A single tryptophan lies in the site considered here on the ECF RNA polymerase sigma factor SigW from Bacillota, a largely helical surface that mixes nonpolar side chains with acidic ones. Our binder is a 67-residue miniprotein. Every structure and binding effect that follows comes from computation, and none from experiment.

Target sequence: MSTINQETFAVLVKEYMPNMYRLACGILNNPADAEDAVGEAVLKAWENLGSLRRPESFKSWMMQITANESRKIYRKRRRTACVESVEEMVPAFFDDHHELWDAVMKLELWYREVIILYFYEQLSVKEVGQVLHIAEGTVKSRLSRGKKILKGMLDN

Starting binder: VEYMIRVLSYAIRAIRNGTRRERRKAFRELRPLFRPALRQRTFTPEESRLITILIILLIQLRELLRQ

Here is the predicted structure of the unmutated complex.
Amino acid sequence: MSTINQETFAVLVKEYMPNMYRLACGILNNPADAEDAVGEAVLKAWENLGSLRRPESFKSWMMQITANESRKIYRKRRRTACVESVEEMVPAFFDDHHELWDAVMKLELWYREVIILYFYEQLSVKEVGQVLHIAEGTVKSRLSRGKKILKGMLDN
Amino acid sequence: VEYMIRVLSYAIRAIRNGTRRERRKAFRELRPLFRPALRQRTFTPEESRLITILIILLIQLRELLRQ
């Protein structure tokens, strides 16, 4: 756990940057804010590297830090009554199906988060619960409800 | 690419021999370069090496500026 040096850390961050960015975009729906969240998450991950208990958990641990930073910005944006949410085109390079991503982005945040982490980032139910600080039962119920809502949107 | 190399070079010098003011300047110039790296899906081997260097320099500067 204390053996990850700067070079190994940078290589791992580079590997997971697309995953982190996709999650941040899913929470924030704003590319500039998502970029800021990921950048800060990388710096905080280095500062808190001692809290990583197992190296194999690096991906989910980075996703947790990314979700935390993204949620901070999300809450700030909700309080400041930002100029109308303008749907921003999400760069297509991380989503093969634009229609699915567009539908996911219409979900309430708590459904979006579990859908993205489970289906796009392929985390287990346990890992999703750890990332979002919610019980596994809550993850399962949000996945079930989120899938049902998405099916309704896409069956038009 | 040429701009990125120039900013990286400045950051290396600032880490090695720079004042605290020069290190803050280097950090402010370096941090925004992370944004375009996130938008790009594939990298040439050269770009990939530069991104690795970018991440290393960012964490080094953050550490120095916290001391």
């Amino acid at each position: 756990m204390s053996t990850i040096n700067q070079e190994t850390f940078a290589v791992l961050v580079k590997e997971y940057m697309p995953n982190m960015y996709r999650l941040a975009c899913g929470i924030l729906n704003n590319p500039a804010d998502a970029e800021d969240a990921v950048g800060e998450a990388v710096l905080k991950a280095w500062e808190n590297l001692g809290s990583l208990r197992r190296p194999e958990s690096f991906k989910s641990w980075m996703m947790q830090i990314t979700a935390n930073e993204s949620r901070k910005i999300y809450r700030k944006r909700r309080r400041t009554a930002c100029v109308e949410s303008v749907e921003e085109m999400v760069p297509a390079f991380f989503d093969d199906h634009h229609e699915l991503w567009d539908a996911v982005m219409k979900l309430e945040l708590w459904y979006r988060e579990v859908i993205i982490l489970y289906f796009y980032e392929q985390l287990s139910v346990k890992e999703v619960g750890q990332v979002l600080h919610i019980a596994e039962g809550t993850v399962k119920s949000r996945l079930s409800r989120g899938k049902k809502i998405l099916k309704g949107m896409l069956d038009n | 690419v040429e701009y990125m190399i120039r900013v990286l070079s400045y950051a290396i010098r600032a880490i090695r021999n720079g004042t605290r003011r020069e290190r803050r300047k280097a950090f402010r110039e370096l941090r925004p370069l992370f944004r375009p790296a996130l938008r790009q899906r594939t990298f040439t081997p050269e770009e990939s090496r530069l991104i690795t260097i970018l991440i290393i320099l960012l964490i080094q500067l953050r550490e120095l500026l916290r001391q």

The binder meets the target mainly with its second and third helices, reaching the tryptophan, the target's Trp46, with Ile59 and Glu63. Each trial mutates the best design so far and is compared with it. Mutated residues always belong to the binder, and the partners they touch belong to the target.

## Trial 1: F34K/R66A

Phe34, on helix 2, rests against the target's Met17, Val38, Gly39 and Val42. Arg66, at the end of helix 3, forms a salt bridge with Glu47. If F34K/R66A were adopted, would it be worth keeping?

Prediction: No, binding declines sharply. The variant has no reliable bound structure. Putting lysine's charge into a nonpolar patch is probably costly, though the salt bridge is removed at the same time.

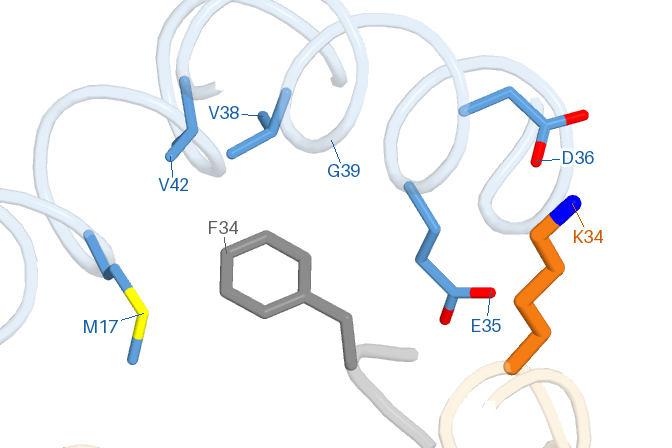
F34K, overlaid on the earlier pose near the target's Met17, Val38, Gly39 and Val42, with the old side chain gray, the new one orange and target residues blue. Here and below, any dashes link polar atoms that lie close in one sampled model; the discussion ignores those that don't recur across predictions.

## Trial 2: T52Q/R66N

Thr52, on helix 3, hydrogen-bonds to the target's Lys14, and Arg66 pairs with Glu47. If we make T52Q/R66N, do we lose affinity?

Prediction: No, we gain it. Gln52 lies against Ala10, Val11 and Lys14, while Asn66 only grazes Glu47. The binder's Phe43, Ile51 and Ile55 pick up contacts, and its Arg31 and Ser48 lose some. Glutamine's longer reach may explain the gain, although neither mutation is tested alone. Both are carried forward.

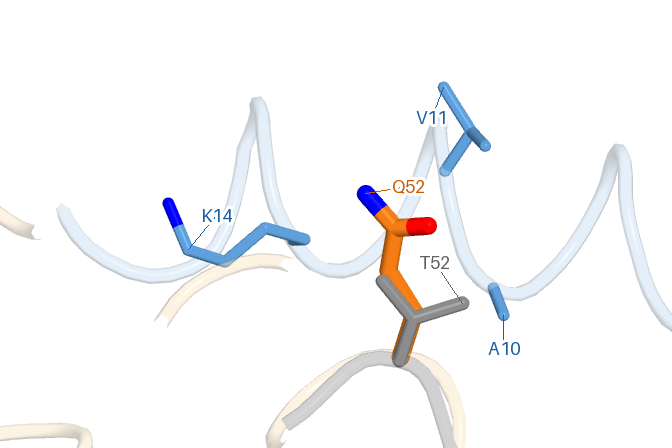
T52Q beside the target's Ala10, Val11 and Lys14.

## Trial 3: Q52L/I59V

Gln52 covers Ala10, Val11 and Lys14, and Ile59, further along helix 3, sits against Gln6, Phe9 and Trp46. Suppose Q52L/I59V were present. Would this be a poorer binder?

Prediction: Yes, a much poorer one. Leu52 keeps the same partners, but Val59 no longer reaches Gln6. Elsewhere, the binder's Arg35 loses its salt bridge to the target's Asp36, and Phe34 and Ile51 lose some packing. Valine may underfill the space by the aromatic rings, or losing glutamine's polar tip may matter.

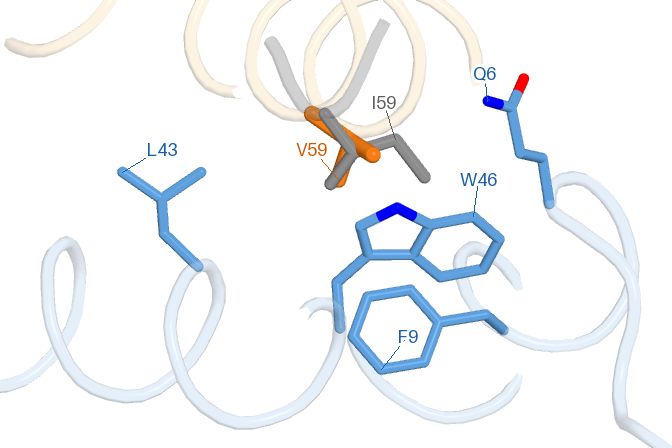
I59V among the target's Gln6, Phe9, Leu43 and Trp46.

## Trial 4: I51N/R62H

On helix 3, Ile51 touches the target's Lys14 and Met17, while Arg62 lies over Leu43 and forms salt bridges with Glu40 and Glu47. Can I51N/R62H out-bind the best design so far?

Prediction: No, it falls far short. No convincing complex emerges. Asparagine is a polar replacement at a greasy contact, and histidine is shorter than arginine and mostly uncharged, so either could be responsible.

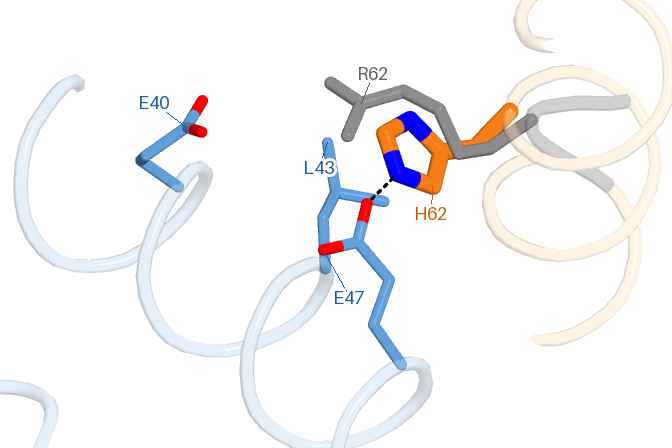
R62H with the target's Glu40, Leu43 and Glu47.

## Trial 5: R39M/I56S

Arg39, on helix 2, pairs with the target's Glu35. Ile56, on helix 3, covers Gln6, Glu7 and Ala10. Can you tell whether R39M/I56S makes a weaker binder?

Prediction: Yes, a far weaker one. The model cannot place it with confidence. Methionine offers the glutamate no charge, and serine is probably too small to cover the surface that isoleucine does.

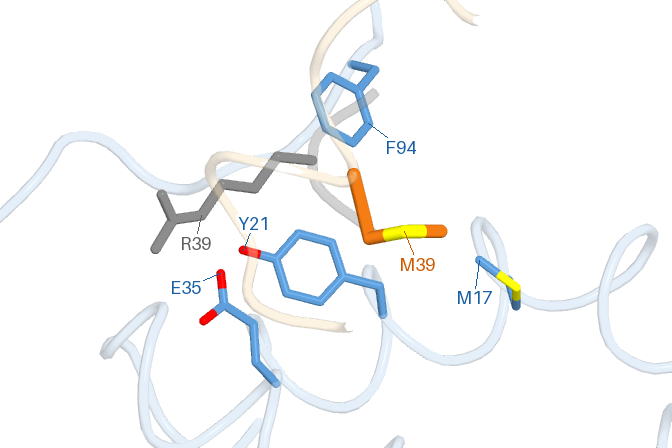
R39M, overlaid on the earlier pose near the target's Met17, Tyr21, Glu35 and Phe94.

## Trial 6: Q60L/R62K

Gln60, on helix 3, touches and hydrogen-bonds to the target's Gln6. Arg62 spans Glu40 and Glu47. Is Q60L/R62K a weaker or stronger partner for the target?

Prediction: Much weaker, it appears. Leu60 still touches Gln6 and Lys62 still touches Leu43, but the hydrogen bond and salt bridges are gone. Lysine keeps the charge, yet seems unable to span the glutamates as arginine's broad guanidinium group does. The leucine may share the blame.

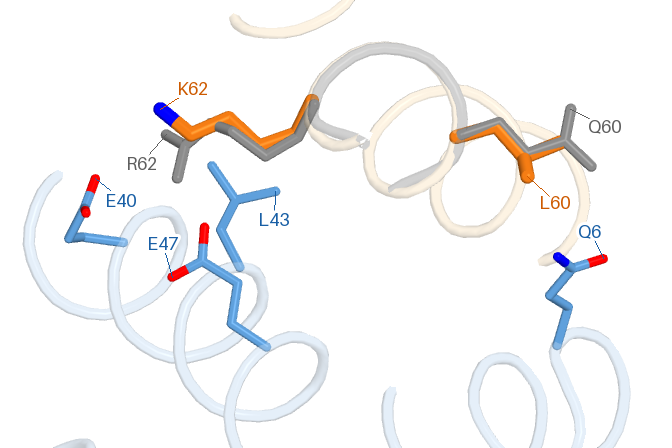
R62K and Q60L with the target's Gln6, Glu40, Leu43 and Glu47.

## Trial 7: R35D/R39I

On helix 2, Arg35 forms salt bridges with the target's Glu35 and Asp36, and Arg39 also pairs with Glu35. Would R35D/R39I be worth keeping for binding purposes?

Prediction: No, binding declines steeply. There is no trustworthy pose to inspect. Together the mutations strip positive charge from beside an acidic patch and add a negative one, which likely turns attraction into repulsion.

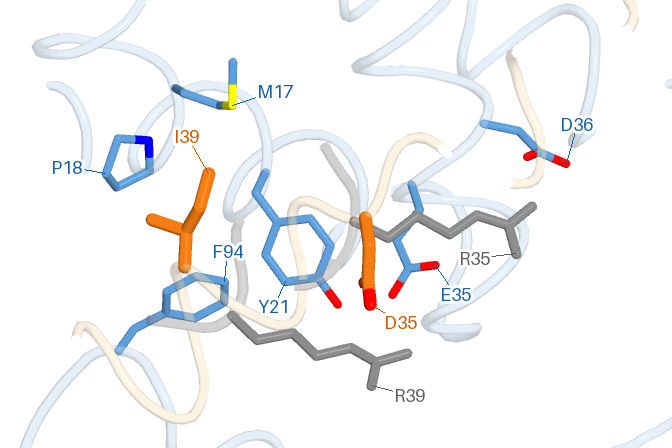
R35D and R39I near the target's Tyr21, Glu35 and Asp36.

## Trial 8: R41M/L58I

Arg41, in the loop between helices 2 and 3, hydrogen-bonds to the backbone of the target's Phe93. Leu58, on helix 3, just brushes Leu43. If we make R41M/L58I, do we lose affinity?

Prediction: Yes, affinity falls a long way. The binding mode becomes uncertain. Methionine's side chain cannot donate that hydrogen bond, and isoleucine, branched close to the backbone, may disturb the binder's own helix packing.

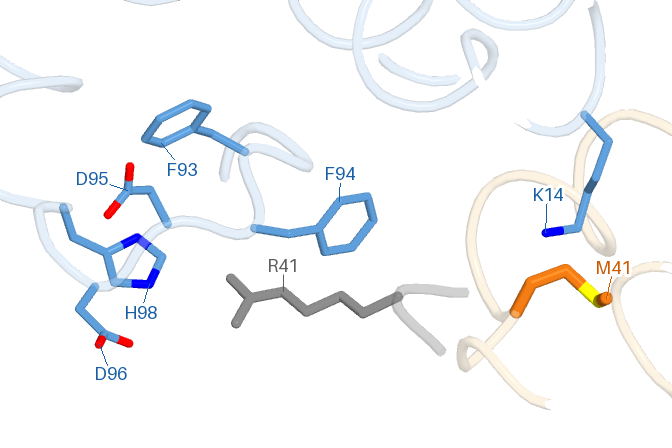
R41M, overlaid on the earlier pose near the target's Phe93, Phe94, Asp95 and Asp96.

## Trial 9: F34V/Q60H

Phe34 fills the patch around the target's Met17 and Val42, and Gln60 bonds to Gln6. Suppose F34V/Q60H were present. Would binding be poorer?

Prediction: Yes, far poorer. No dependable complex is found. Valine is nonpolar but much smaller than phenylalanine, so the patch may need bulk as well as greasiness. Histidine may also fail to reproduce glutamine's hydrogen bond.

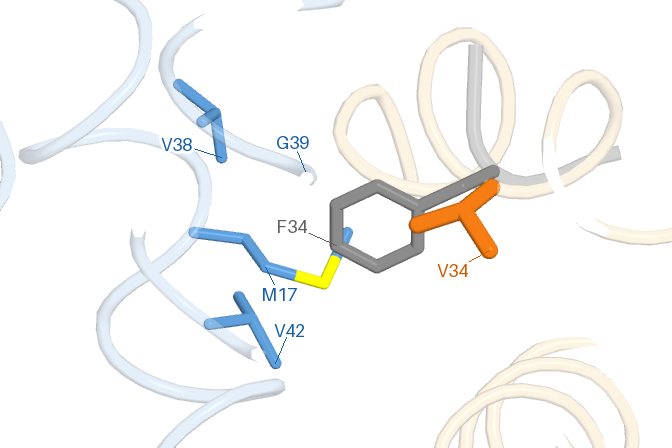
F34V, overlaid on the earlier pose among the target's Met17, Val38, Gly39 and Val42.

## Trial 10: R35K/R62I

Arg35 pairs with the target's Glu35 and Asp36, and Arg62 with Glu40 and Glu47. Can R35K/R62I out-bind the best design so far?

Prediction: No, it falls well short. Lys35 touches Glu35 without a salt bridge, Ile62 hardly reaches Leu43 or Glu47, and the binder's Gln60 loses its packing against Gln6. Ion pairing is lost on both helices, a plausible cause of the drop.

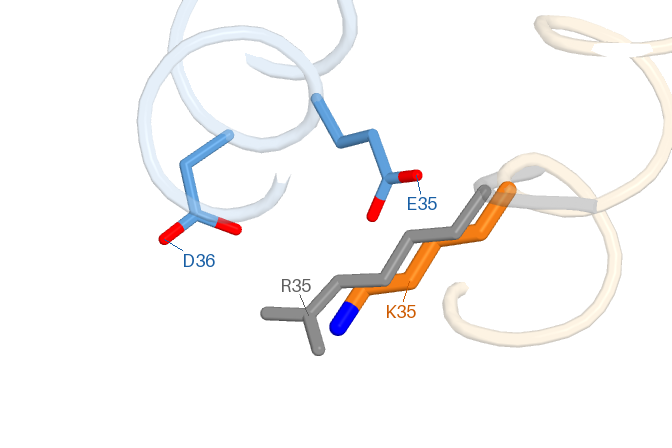
R35K beside the target's Glu35 and Asp36.

## Trial 11: F43Y/N66E

Phe43, in the loop, leans on the target's Lys14, and Asn66 lightly touches Glu47. Does F43Y/N66E make a weaker binder?

Prediction: Yes, a weaker one. Tyr43 keeps the Lys14 contact, but Glu66 brings a negative charge close to Glu47, and that repulsion is the likelier cause. The binder's Arg41 also loses its bond to Phe93, and its Phe34 slips off Val38.

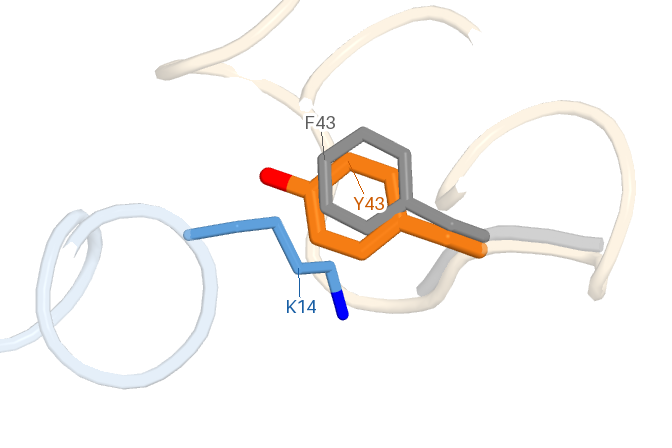
F43Y against the target's Lys14.

## Trial 12: Q40L/I59H

Gln40, in the loop, has no lasting contact with the target. Ile59 nestles against Gln6, Phe9 and Trp46. Is Q40L/I59H a weaker or stronger partner?

Prediction: Far weaker, it appears. Its position on the target is unresolved. Suspicion falls mainly on His59, since a flat, polar ring is an awkward substitute for an aliphatic side chain in this nonpolar spot.

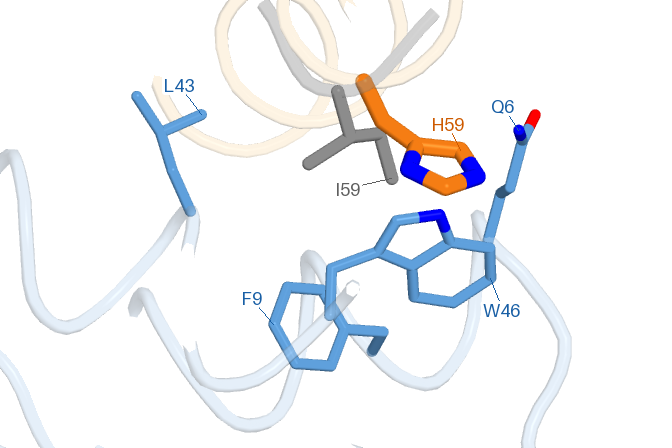
I59H, overlaid on the earlier pose near the target's Gln6, Phe9, Leu43 and Trp46.

## Trial 13: E22Q/I51V

Glu22, on helix 2, makes no persistent target contact, while Ile51 touches Lys14 and Met17. If E22Q/I51V were adopted, would it be worth keeping?

Prediction: Yes, binding improves with it. Gln22 stays clear of the target, and Val51 keeps isoleucine's partners. The binder's Arg31 trades a salt bridge with Glu40 for contact with Gly39 and a hydrogen bond to the Asp36 backbone, while its Ile55 leaves Lys14.

These contacts do not really explain the gain, since Arg31 makes the same new ones in trials 3 and 11. Valine may fit more comfortably, or removing a negative charge may suit this acidic site. Both mutations are carried forward.

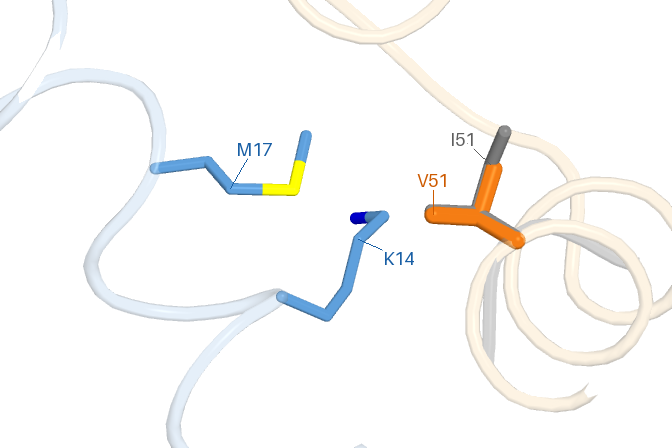
I51V against the target's Lys14 and Met17.

## Trial 14: R35K/T42E

Arg35 still pairs with the target's Glu35 and Asp36, and Thr42, in the loop, has no regular partner. If we make R35K/T42E, do we lose affinity?

Prediction: No, affinity is roughly kept. Lys35 touches Glu35 but forms no salt bridge, and Glu42 remains off the target. The binder's Arg31 regains Glu40 and its Arg39 meets Tyr21, which may compensate. With no clear gain, neither mutation is retained.

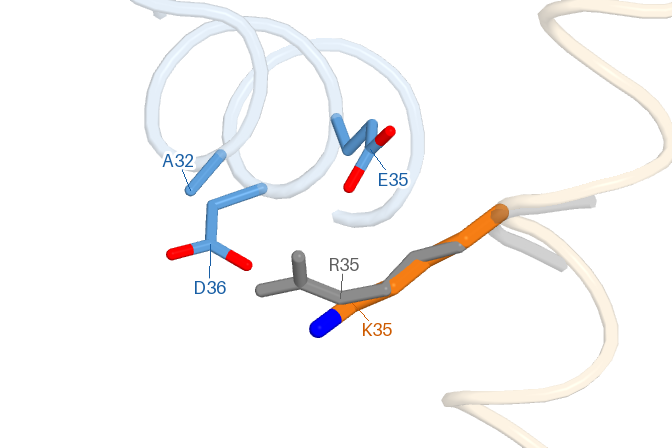
R35K near the target's Ala32, Glu35 and Asp36.

## Trial 15: S48D/I56T

On helix 3, Ser48 only skims the target's Lys14, and Ile56 covers Gln6, Glu7 and Ala10. Suppose S48D/I56T were present. Would this be a poorer binder?

Prediction: Yes, a poorer one. Asp48 gains a salt bridge with Lys14, but Thr56 keeps only faint contact with Gln6 and Ala10. The lost packing may outweigh the new ion pair, or the aspartate may carry a cost of its own.

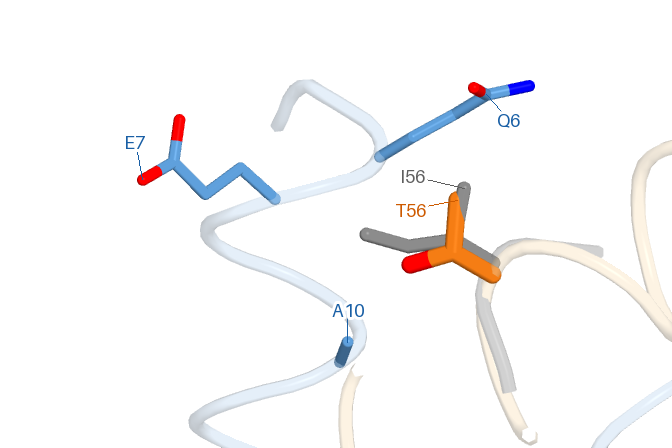
I56T near the target's Gln6, Glu7 and Ala10.

## Trial 16: R35K/S48D

Arg35 holds the target's Glu35 and Asp36, while Ser48 sits at the edge of Lys14. Can R35K/S48D out-bind the best design so far?

Prediction: No, it falls short. Lys35 keeps a salt bridge to Asp36 but not to Glu35, and Asp48 again pairs with Lys14. An exposed salt bridge may not repay the cost of shedding water, and lysine may be a weaker anchor than arginine here.

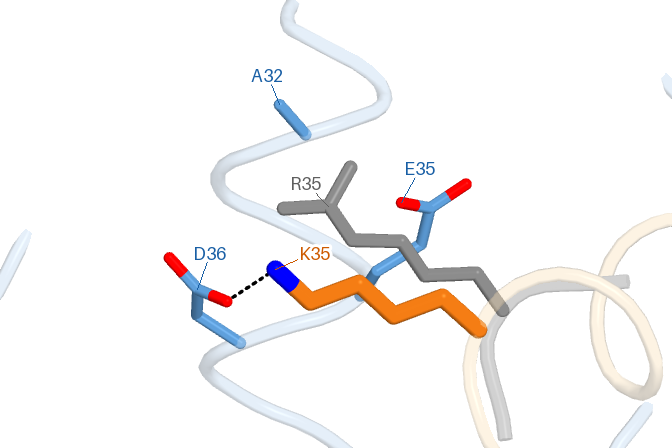
R35K with the target's Ala32, Glu35 and Asp36.

## Trial 17: R35K/I56T

Arg35 faces the target's Glu35 and Asp36, and Ile56 lies across Gln6, Glu7 and Ala10. Does R35K/I56T make a weaker binder?

Prediction: Yes, a much weaker one. Lys35 pairs with Asp36 alone, and Thr56 again scarcely reaches the target. The drop exceeds that of either mutation combined with S48D, suggesting that loosening both helices at once compounds the damage.

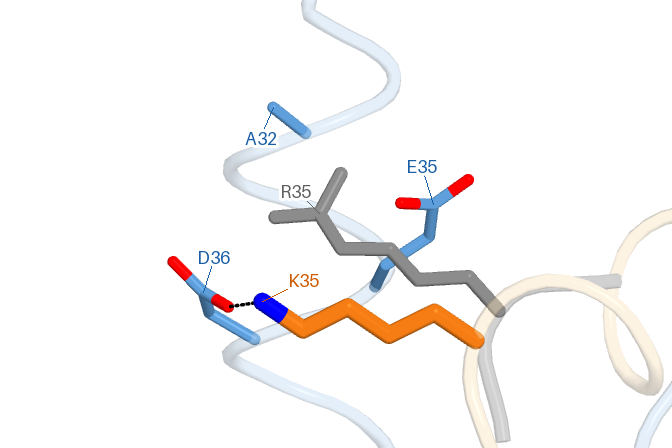
R35K alongside the target's Ala32, Glu35 and Asp36.

## What the target wants

The best design overall comes from trial 13 and carries E22Q/I51V/T52Q/R66N. It has a confidently modelled interface and is predicted to bind better than the starting design.

Final binder: VEYMIRVLSYAIRAIRNGTRRQRRKAFRELRPLFRPALRQRTFTPEESRLVQILIILLIQLRELLNQ

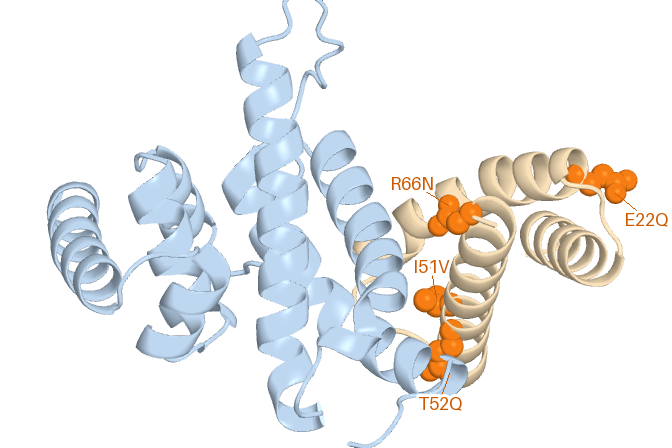
The whole final complex, with the target pale blue, the binder pale orange and side chains that differ from the start shown as orange spheres.

Because mutations come in pairs, preferences at single positions are inferences. The predictions favor a well-filled nonpolar center. The binder's Phe34 and Leu38 cover the target's Met17 and Val38, its Ile55 and Ile56 meet Ala10, and its Ile59 sits against Phe9 and Trp46. Binder position 51 accepts the smaller valine, and glutamine at 52 covers the target's Ala10, Val11 and Lys14.

Around that center, the predictions favor arginines facing the target's acids: Arg35 and Arg39 at Glu35, Arg62 between Glu40 and Glu47, and Arg41, which in the final model pairs with Asp96. Lysine at 35 is tolerated only alongside T42E, and every variant replacing Arg62 fares far worse. The binder's Gln60, Glu63 and Asn66 complete the rim with hydrogen bonds to the target's Gln6, Trp46 and Glu47, respectively.

The predictions disfavor smaller or polar side chains at binder positions 34, 56 and 59, asparagine at 51, and negative charge at 35 or 66. They also give no support to aspartate at 48, despite its salt bridge to the target's Lys14.